Q: The target is the hydrogenase maturation factor HypA from Eubacteriales: MHELGLVCQVVKTVDEVMAENNLTELDEIVLQVGEMSDVVPKFLEEAWQATAPTTEYPDAKMTVEVMPALAKCLDCGYEGHVKTFVPDCPICSSGNLKIVSGKQFDIKEIVAK

The starting binder is a nanobody, numbered sequentially along its chain: QVQLQESGGGLVQAGGSLRLSCAVSGSIDEIYRLDWYRQAPGKQRELVASLNKKGKPTYADSVKGRFTITRDNAKNTVYLQMNSLKPEDTAVYYCHAIEVKEKGEVVIKLYWGQGTQVTVSS

This is the structural model for those sequences.
């Protein structure tokens, strides 16, 4: 399951950040996940529930912020939301788009003590 | 709040040089670590250079001796000097920052820039 592997990578990054800052208690991880990614937030949350007990942070909460699919049409200048799958410009049907949001998988924030 | 904006990318001939800039909004003194990452088409994003809070740089093996990360506190800007560029260095380059704040609890925030394209032609 791709989501389980992603959670493991998140935990590795969190471990490094916690150690670098001499922190021992993790309260929350906030992720930004783009709606154009192949990541399903529900499966990610399930992967976290399966993984958390195996970490040093069994009670930590994982919060997923879904980031919208946003693009700029390079042909007509539309800026805004686009379809998450095979996007084209909703105004002129052009495929000439610059994707500005929707592909993220990033840690936004860690709350600890 | 920290925001990161890259500039200085472009097209350059192999063997040439570019300097990337990352303007950091907010106080750079709140930044624990500053990084440059890159992502070539079809590849995973990889760490290129890092500058810790004491100003110690580290580099990926593929760029050691060619790239230099520096910080200008007066301008709130971090730089990546890229020399002896190769076609393999072609990628989107991202500025990345880790901010640490203490307000009773510790909040660690991670920030990404939007990226700047570097294309090295042979």
């Amino acid at each position: 399951m791709h989501e389980l592997g992603l959670v493991c990578q998140v935990v590795k990054t969190v471990d490094e950040v916690m150690a670098e800052n001499n922190l021992t208690e993790l309260d929350e991880i906030v992720l930004q996940v783009g709606e154009m990614s192949d990541v399903v937030p529900k499966f990610l949350e399930e992967a976290w529930q399966a993984t958390a007990p195996t970490t040093e942070y069994p009670d930590a909460k994982m919060t997923v912020e879904v980031m919208p699919a946003l693009a700029k049409c390079l042909d007509c200048g539309y800026e805004g939301h686009v379809k998450t799958f095979v996007p084209d410009c909703p105004i002129c049907s052009s495929g000439n788009l610059k994707i500005v949001s929707g592909k993220q998988f990033d840690i936004k924030e860690i709350v600890a003590k | 709040q920290v925001q990161l904006q890259e500039s200085g990318g472009g097209l350059v001939q192999a063997g040439g040089s570019l300097r990337l800039s990352c303007a950091v909004s907010g106080s750079i003194d709140e930044i624990y670590r500053l990084d440059w990452y890159r992502q070539a088409p079809g590849k995973q994003r990889e760490l290129v250079a890092s500058l810790n809070k004491k100003g110690k740089p580290t580099y990926a093996d593929s760029v050691k001796g060619r790239f230099t990360i520096t910080r200008d506190n007066a301008k709130n800007t971090v730089y990546l000097q890229m020399n002896s560029l190769k076609p393999e260095d072609t990628a989107v380059y991202y500025c990345h920052a880790i901010e640490v704040k203490e307000k009773g609890e510790v909040v660690i925030k991670l920030y990404w820039g939007q990226g700047t394209q570097v294309t090295v032609s042979s």

A: All structures and effects on binding here come from computational prediction, not measurement.

Q: Does E105F+I108T, in the binder's CDR3, improve or worsen predicted binding?

A: It worsens it greatly. Originally, binder E105 lies against target V111, near the like-charged D27. Binder I108 packs on target V17 and L23, with a backbone hydrogen bond to I110. The mutant has no reliable pose, so neither edit can be singled out.

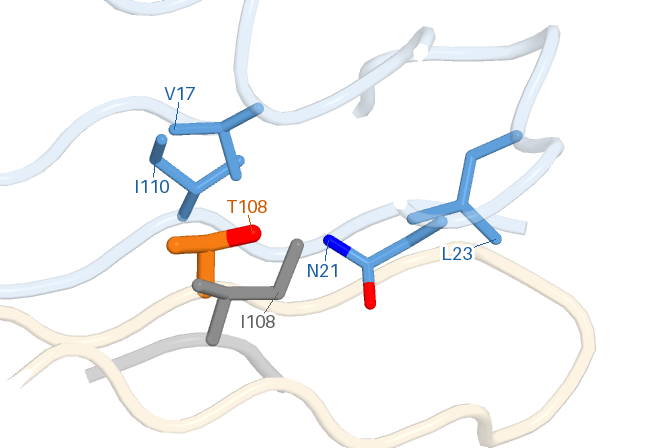
I108T, overlaid on the earlier pose near target V17, N21, L23 and I110, with the old side chain gray, the new one orange and target residues blue. Only one of the repeated predictions is pictured each time, with dashes for its possible hydrogen bonds; the text counts only contacts that most of the models share.

Q: What is the expected affinity change for Y32N+I108W?

A: A large decrease. The binder's CDR1 residue Y32 normally hydrogen-bonds to the backbone of target E20. Asparagine may not reach that far, and tryptophan may crowd the space I108 fills, but the new placement is too uncertain to tell.

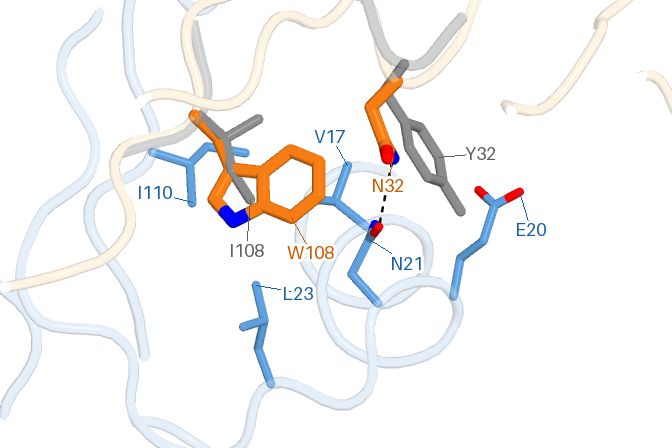
Y32N+I108W near target V17, E20, N21, L23 and I110.

Q: Is V106L+I108L predicted to bind more strongly or weakly than the incumbent?

A: Far more weakly, with no trustworthy pose. Binder V106 normally rests on target L23 and pairs its backbone with A112. Both edits stay hydrophobic, so shape may matter: leucine lacks the beta branching that helps valine and isoleucine favor a strand.

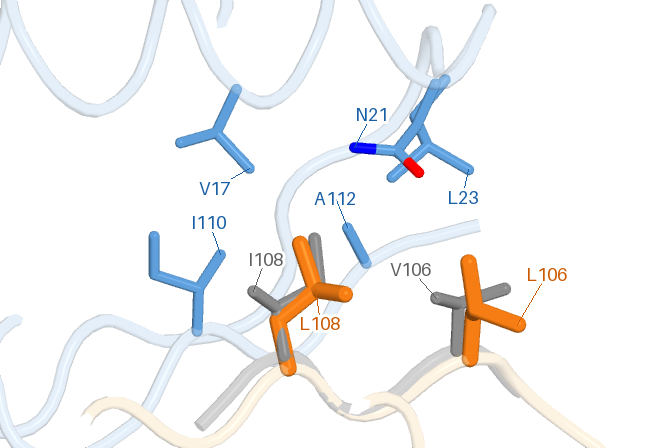
V106L+I108L near target V17, N21, L23, I110 and A112.

Q: Does V106L+V107L make a weaker or stronger partner?

A: Much weaker, the prediction suggests. Binder V107 originally lies across target E109 and V111. Again two beta-branched residues become leucine and no dependable pose emerges, which could reflect a disturbed CDR3 strand.

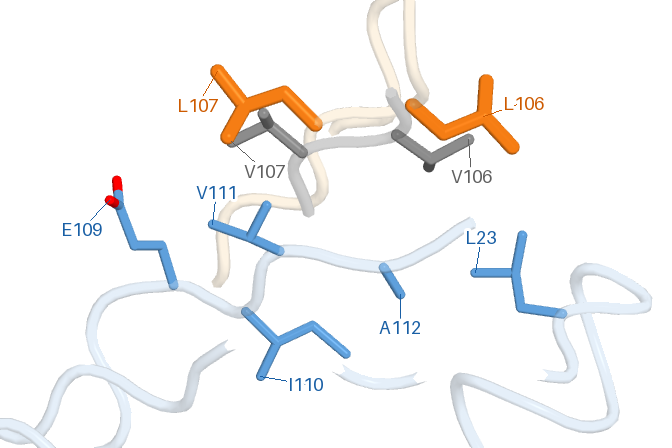
V106L+V107L near target L23, E109, I110, V111 and A112.

Q: Is modelled binding better or worse with V100Q+I108H?

A: Far worse. Binder V100, in CDR3, only grazes target N21, while histidine would bring a polar ring to I108's hydrophobic patch. That is a plausible cause, though the mutant's contacts are unresolved. The starting design remains the incumbent.

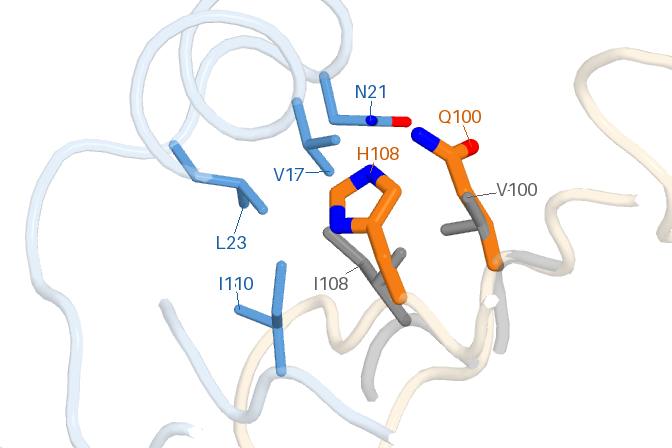
V100Q+I108H, overlaid on the earlier pose near target V17, N21, L23 and I110.

Q: How is affinity expected to change with V106T+L110V?

A: It decreases. Binder T106 preserves valine's contacts with target L23 and A112. At CDR3 position 110, leucine packs on target I107 and I110, but valine reaches only I107, while keeping the backbone bond to K108. The shorter reach may explain the loss.

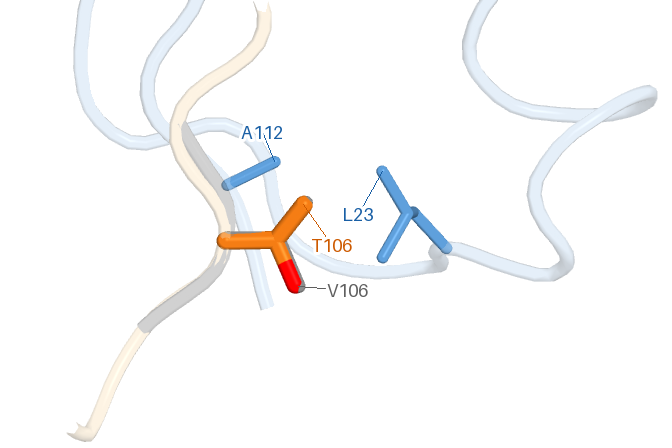
V106T beside target L23 and A112.

Q: Is V107R+L110Y a stronger or weaker binder in the prediction?

A: Stronger, and it becomes the incumbent. Binder R107 keeps target V111 and forms a salt bridge with E109. Binder Y110 retains leucine's contacts and adds packing on target K108. Either could help. Elsewhere, binder R33 loses its salt bridge to target E20, Y32 switches from E20's backbone to its side chain, and I108 leaves target L23.

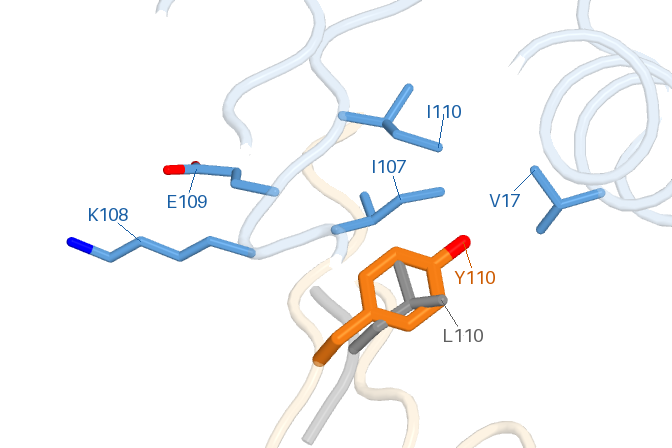
L110Y among target V17, I107, K108, E109 and I110.

Q: Would E105F+R107Y be a weaker or stronger partner?

A: Apparently neither, by prediction. Binder F105 removes the like-charge pairing with target D27 and packs on D27, V111 and K113. Binder Y107 keeps target V111 but gives up the E109 salt bridge. A gain and a loss may cancel, and the incumbent stays.

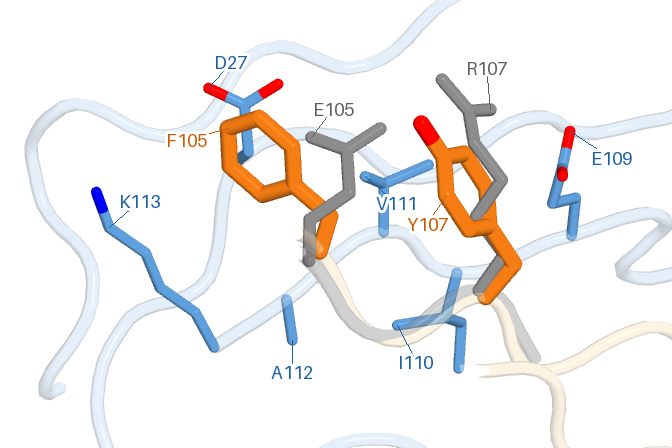
E105F+R107Y near target D27, E109, I110, V111, A112 and K113.

Q: Does K53S+K109N leave predicted binding better or worse?

A: About equal, so neither edit is kept. Binder position 53, in CDR2, has no lasting target contact with either residue. In CDR3, N109 packs on target E109 as lysine does, suggesting that this positive charge is dispensable.

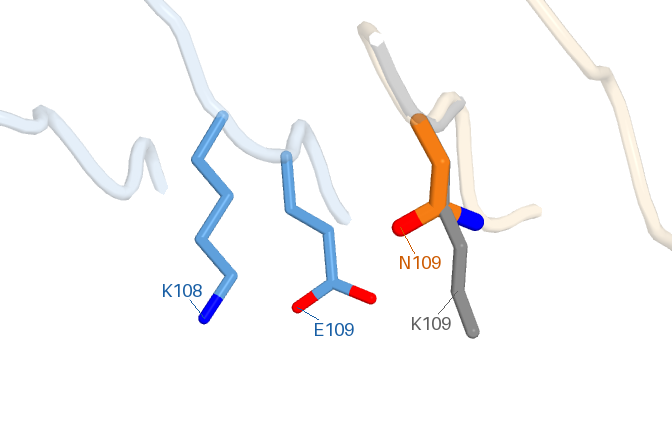
K109N beside target K108 and E109.

Q: What affinity change is expected from V100I+V106T?

A: An increase, and both edits carry forward. Binder I100 still only brushes target N21, and T106 keeps the L23 packing and A112 backbone bond. The contacts do not explain the gain. V106T also appears in the less favored mutant with L110V, so its own contribution is unclear.

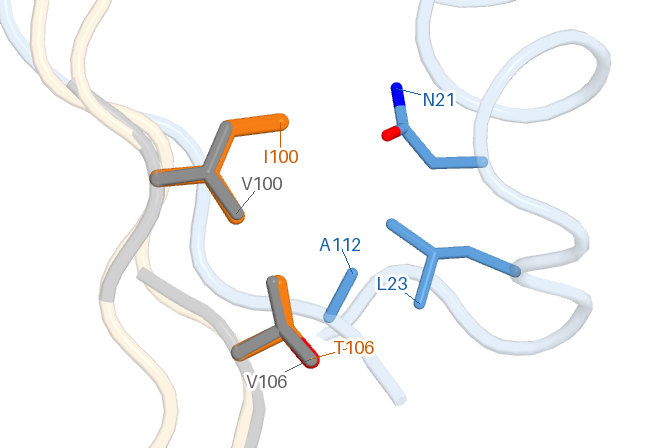
V100I+V106T near target N21, L23 and A112.

Q: Is E30G+E105Y modelled as stronger or weaker than the incumbent?

A: About on par, and it is set aside. Binder position 30, in CDR1, makes no stable target contact before or after. Y105 sheds the charge near target D27 and packs on D27, V111 and K113, yet the broader contact brings no net gain.

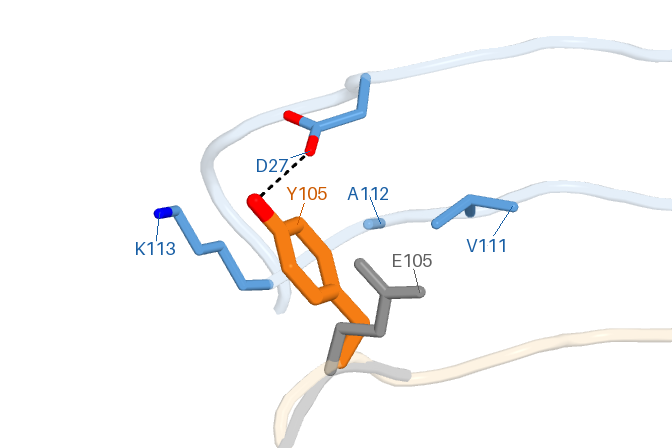
E105Y beside target D27, V111, A112 and K113.

Q: Does E102R+E105Y make a weaker or stronger partner?

A: Neither, the prediction suggests. Binder CDR3 position 102 goes from no lasting contact to a light touch on target N21. Y105 lies on target V111 and K113, and binder Y32 picks up target V17. These additions seem to count for little, and the incumbent is unchanged.

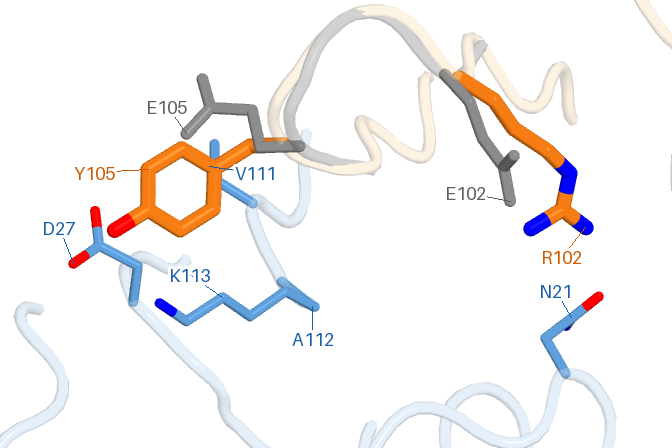
E102R+E105Y near target N21, D27, V111, A112 and K113.

Q: Is predicted binding better or worse with K109N+Y110T?

A: Far worse. Binder N109 adds a hydrogen bond to target E109. T110 keeps the backbone bond to target K108 and gains a bond to I107's backbone, but loses tyrosine's packing on I107, K108 and I110. Since K109N is tolerated alongside K53S, the lost packing is the likelier cause.

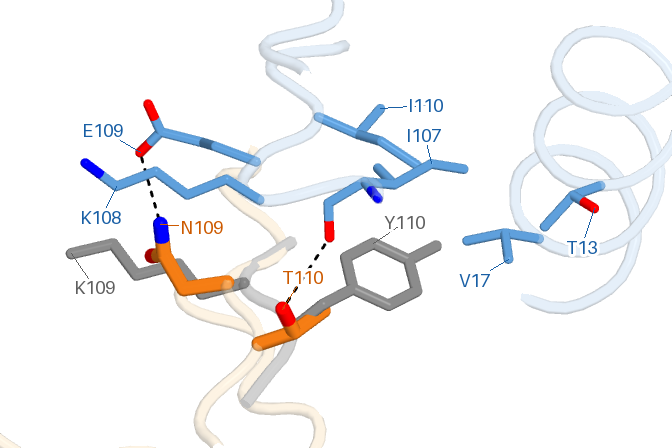
K109N+Y110T near target T13, V17, I107, K108, E109 and I110.

Q: What should Y32E+E105Y do to computed affinity?

A: Increase it, making this the incumbent. Binder Y105 now covers target D27, V111, A112 and K113. E32 gives up tyrosine's hydrogen bond to target E20 and packing on N21, and binder I108 loses target V17. E105Y brings no gain in its other two pairings, so the benefit may depend on Y32E or the combination, for reasons the contacts leave unclear.

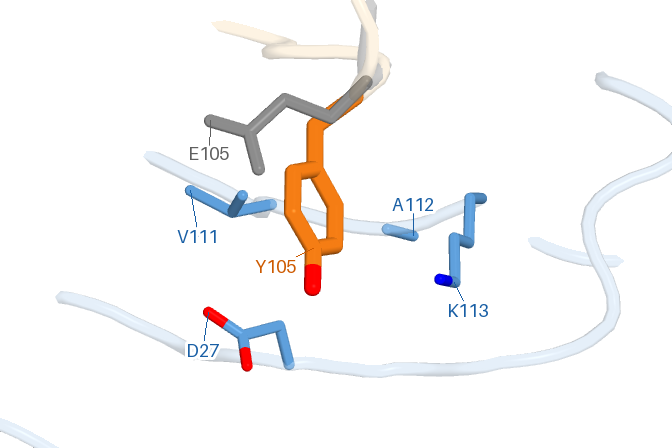
E105Y against target D27, V111, A112 and K113.

Q: Is Y105F+Y110H predicted to be stronger or weaker?

A: Much weaker. Binder F105 touches the same four target residues as tyrosine. H110 keeps target I107 and the K108 backbone bond but loses I110, although binder I108 regains target V17. The smaller, more polar ring at 110 is the likelier problem.

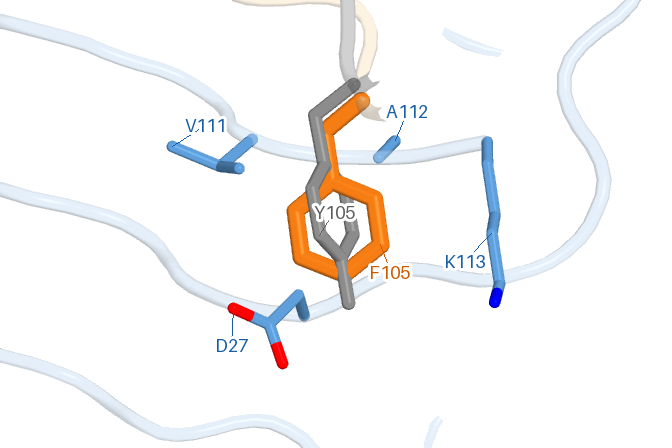
Y105F beside target D27, V111, A112 and K113.

Q: Would Y105S+Y110H be a weaker or stronger partner?

A: Far weaker, as modelled. Binder S105 only skims target D27, V111 and A112. H110 packs on target I107 and K108 but again misses I110. Binder I108 gains target V17 and N21 without rescuing the design. Both H110 mutants fare badly, which points toward histidine, though serine may add to the loss.

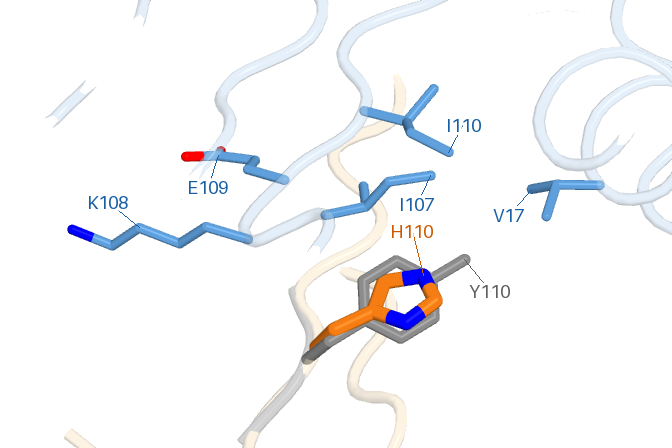
Y110H among target V17, I107, K108, E109 and I110.

Q: Does D29P+E99Q improve or worsen predicted binding?

A: Neither, and the incumbent stays. Binder positions 29, in CDR1, and 99, in CDR3, have no persistent target contact before or after, which fits the lack of effect from removing their charges.

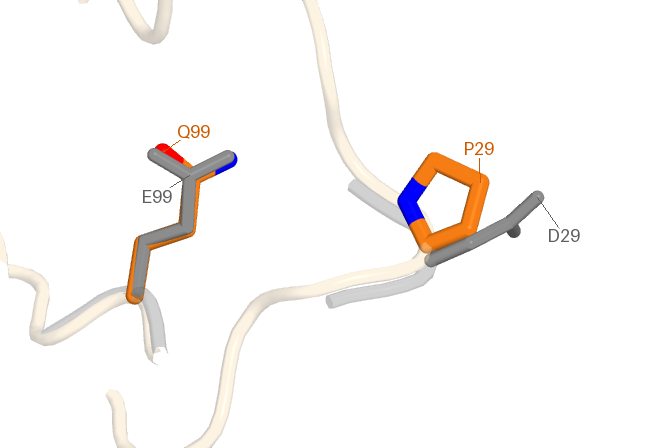
D29P+E99Q, with no target residue close enough to draw.

Q: What is the expected affinity change for Y105T+R107E?

A: A decrease. Binder T105 makes only glancing contact with the four target residues that tyrosine covers. E107 still packs on target V111, but replaces the E109 salt bridge with two neighboring negative charges. Both edits plausibly contribute.

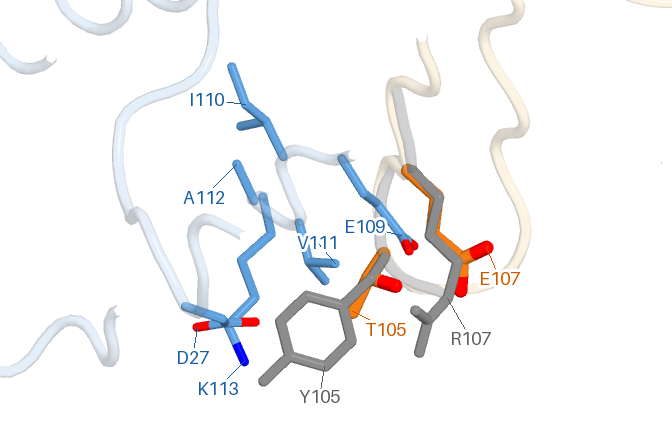
Y105T+R107E near target D27, E109, I110, V111, A112 and K113.

Q: Is T106N+R107L computed to bind more strongly or weakly?

A: Far more weakly. Binder N106 retains target L23 and the A112 backbone bond. L107 packs on target E109, losing the salt bridge and V111. Binder Y105 slips off target D27 and A112, and K109 off E109, while I108 gains packing on target V17 and I110. The strand may sit differently, but neither edit is isolated.

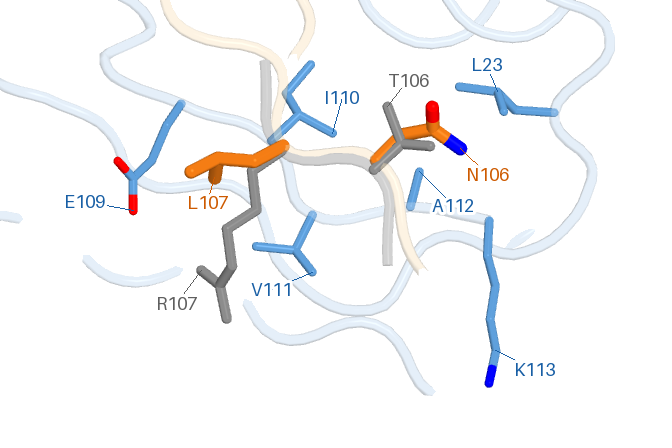
T106N+R107L near target L23, E109, I110, V111, A112 and K113.

Q: Which design is best overall?

A: The incumbent carrying Y32E+V100I+E105Y+V106T+V107R+L110Y. It has a confidently modelled interface and is predicted to bind far better than the start.

Its sequence is: QVQLQESGGGLVQAGGSLRLSCAVSGSIDEIERLDWYRQAPGKQRELVASLNKKGKPTYADSVKGRFTITRDNAKNTVYLQMNSLKPEDTAVYYCHAIEIKEKGYTRIKYYWGQGTQVTVSS

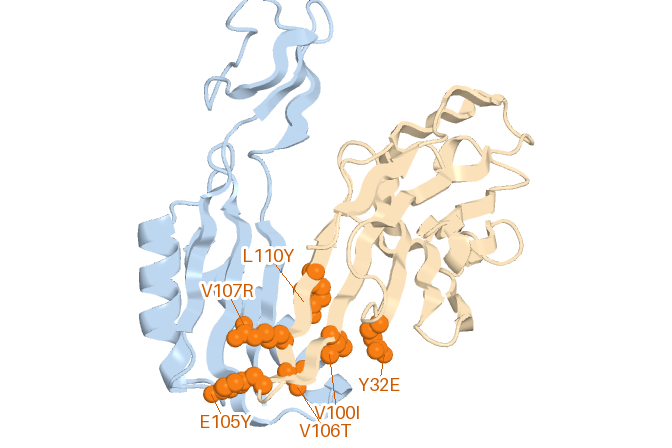
The whole final complex, with the target pale blue, the binder pale orange and side chains that differ from the start as orange spheres.

Q: What does this target want from a binder?

A: The predictions favor a CDR3 strand paired with the target's edge, with backbone bonds from binder 106, 108 and 110 to target A112, I110 and K108. In the binder's framework, R45 forms a salt bridge with target D106 and W112 packs against it, though neither is varied.

Along that strand, they favor a large hydrophobic side chain at 110, such as tyrosine, reaching both target I107 and I110. They favor arginine at 107, facing target E109, and beta-branched threonine or valine at 106, against target L23. Isoleucine is the safest choice at 108, since every mutant replacing it loses a reliable pose. An aromatic ring at 105 covers target D27, V111 and K113, though its benefit seems to depend on context. The best design also carries E32 and I100, whose roles remain unexplained.

The predictions disfavor mutants with valine, threonine or histidine at 110, leucine or asparagine at 106, glutamate or leucine at 107, and small side chains at 105. Because edits always come in pairs, each of these preferences is an inference.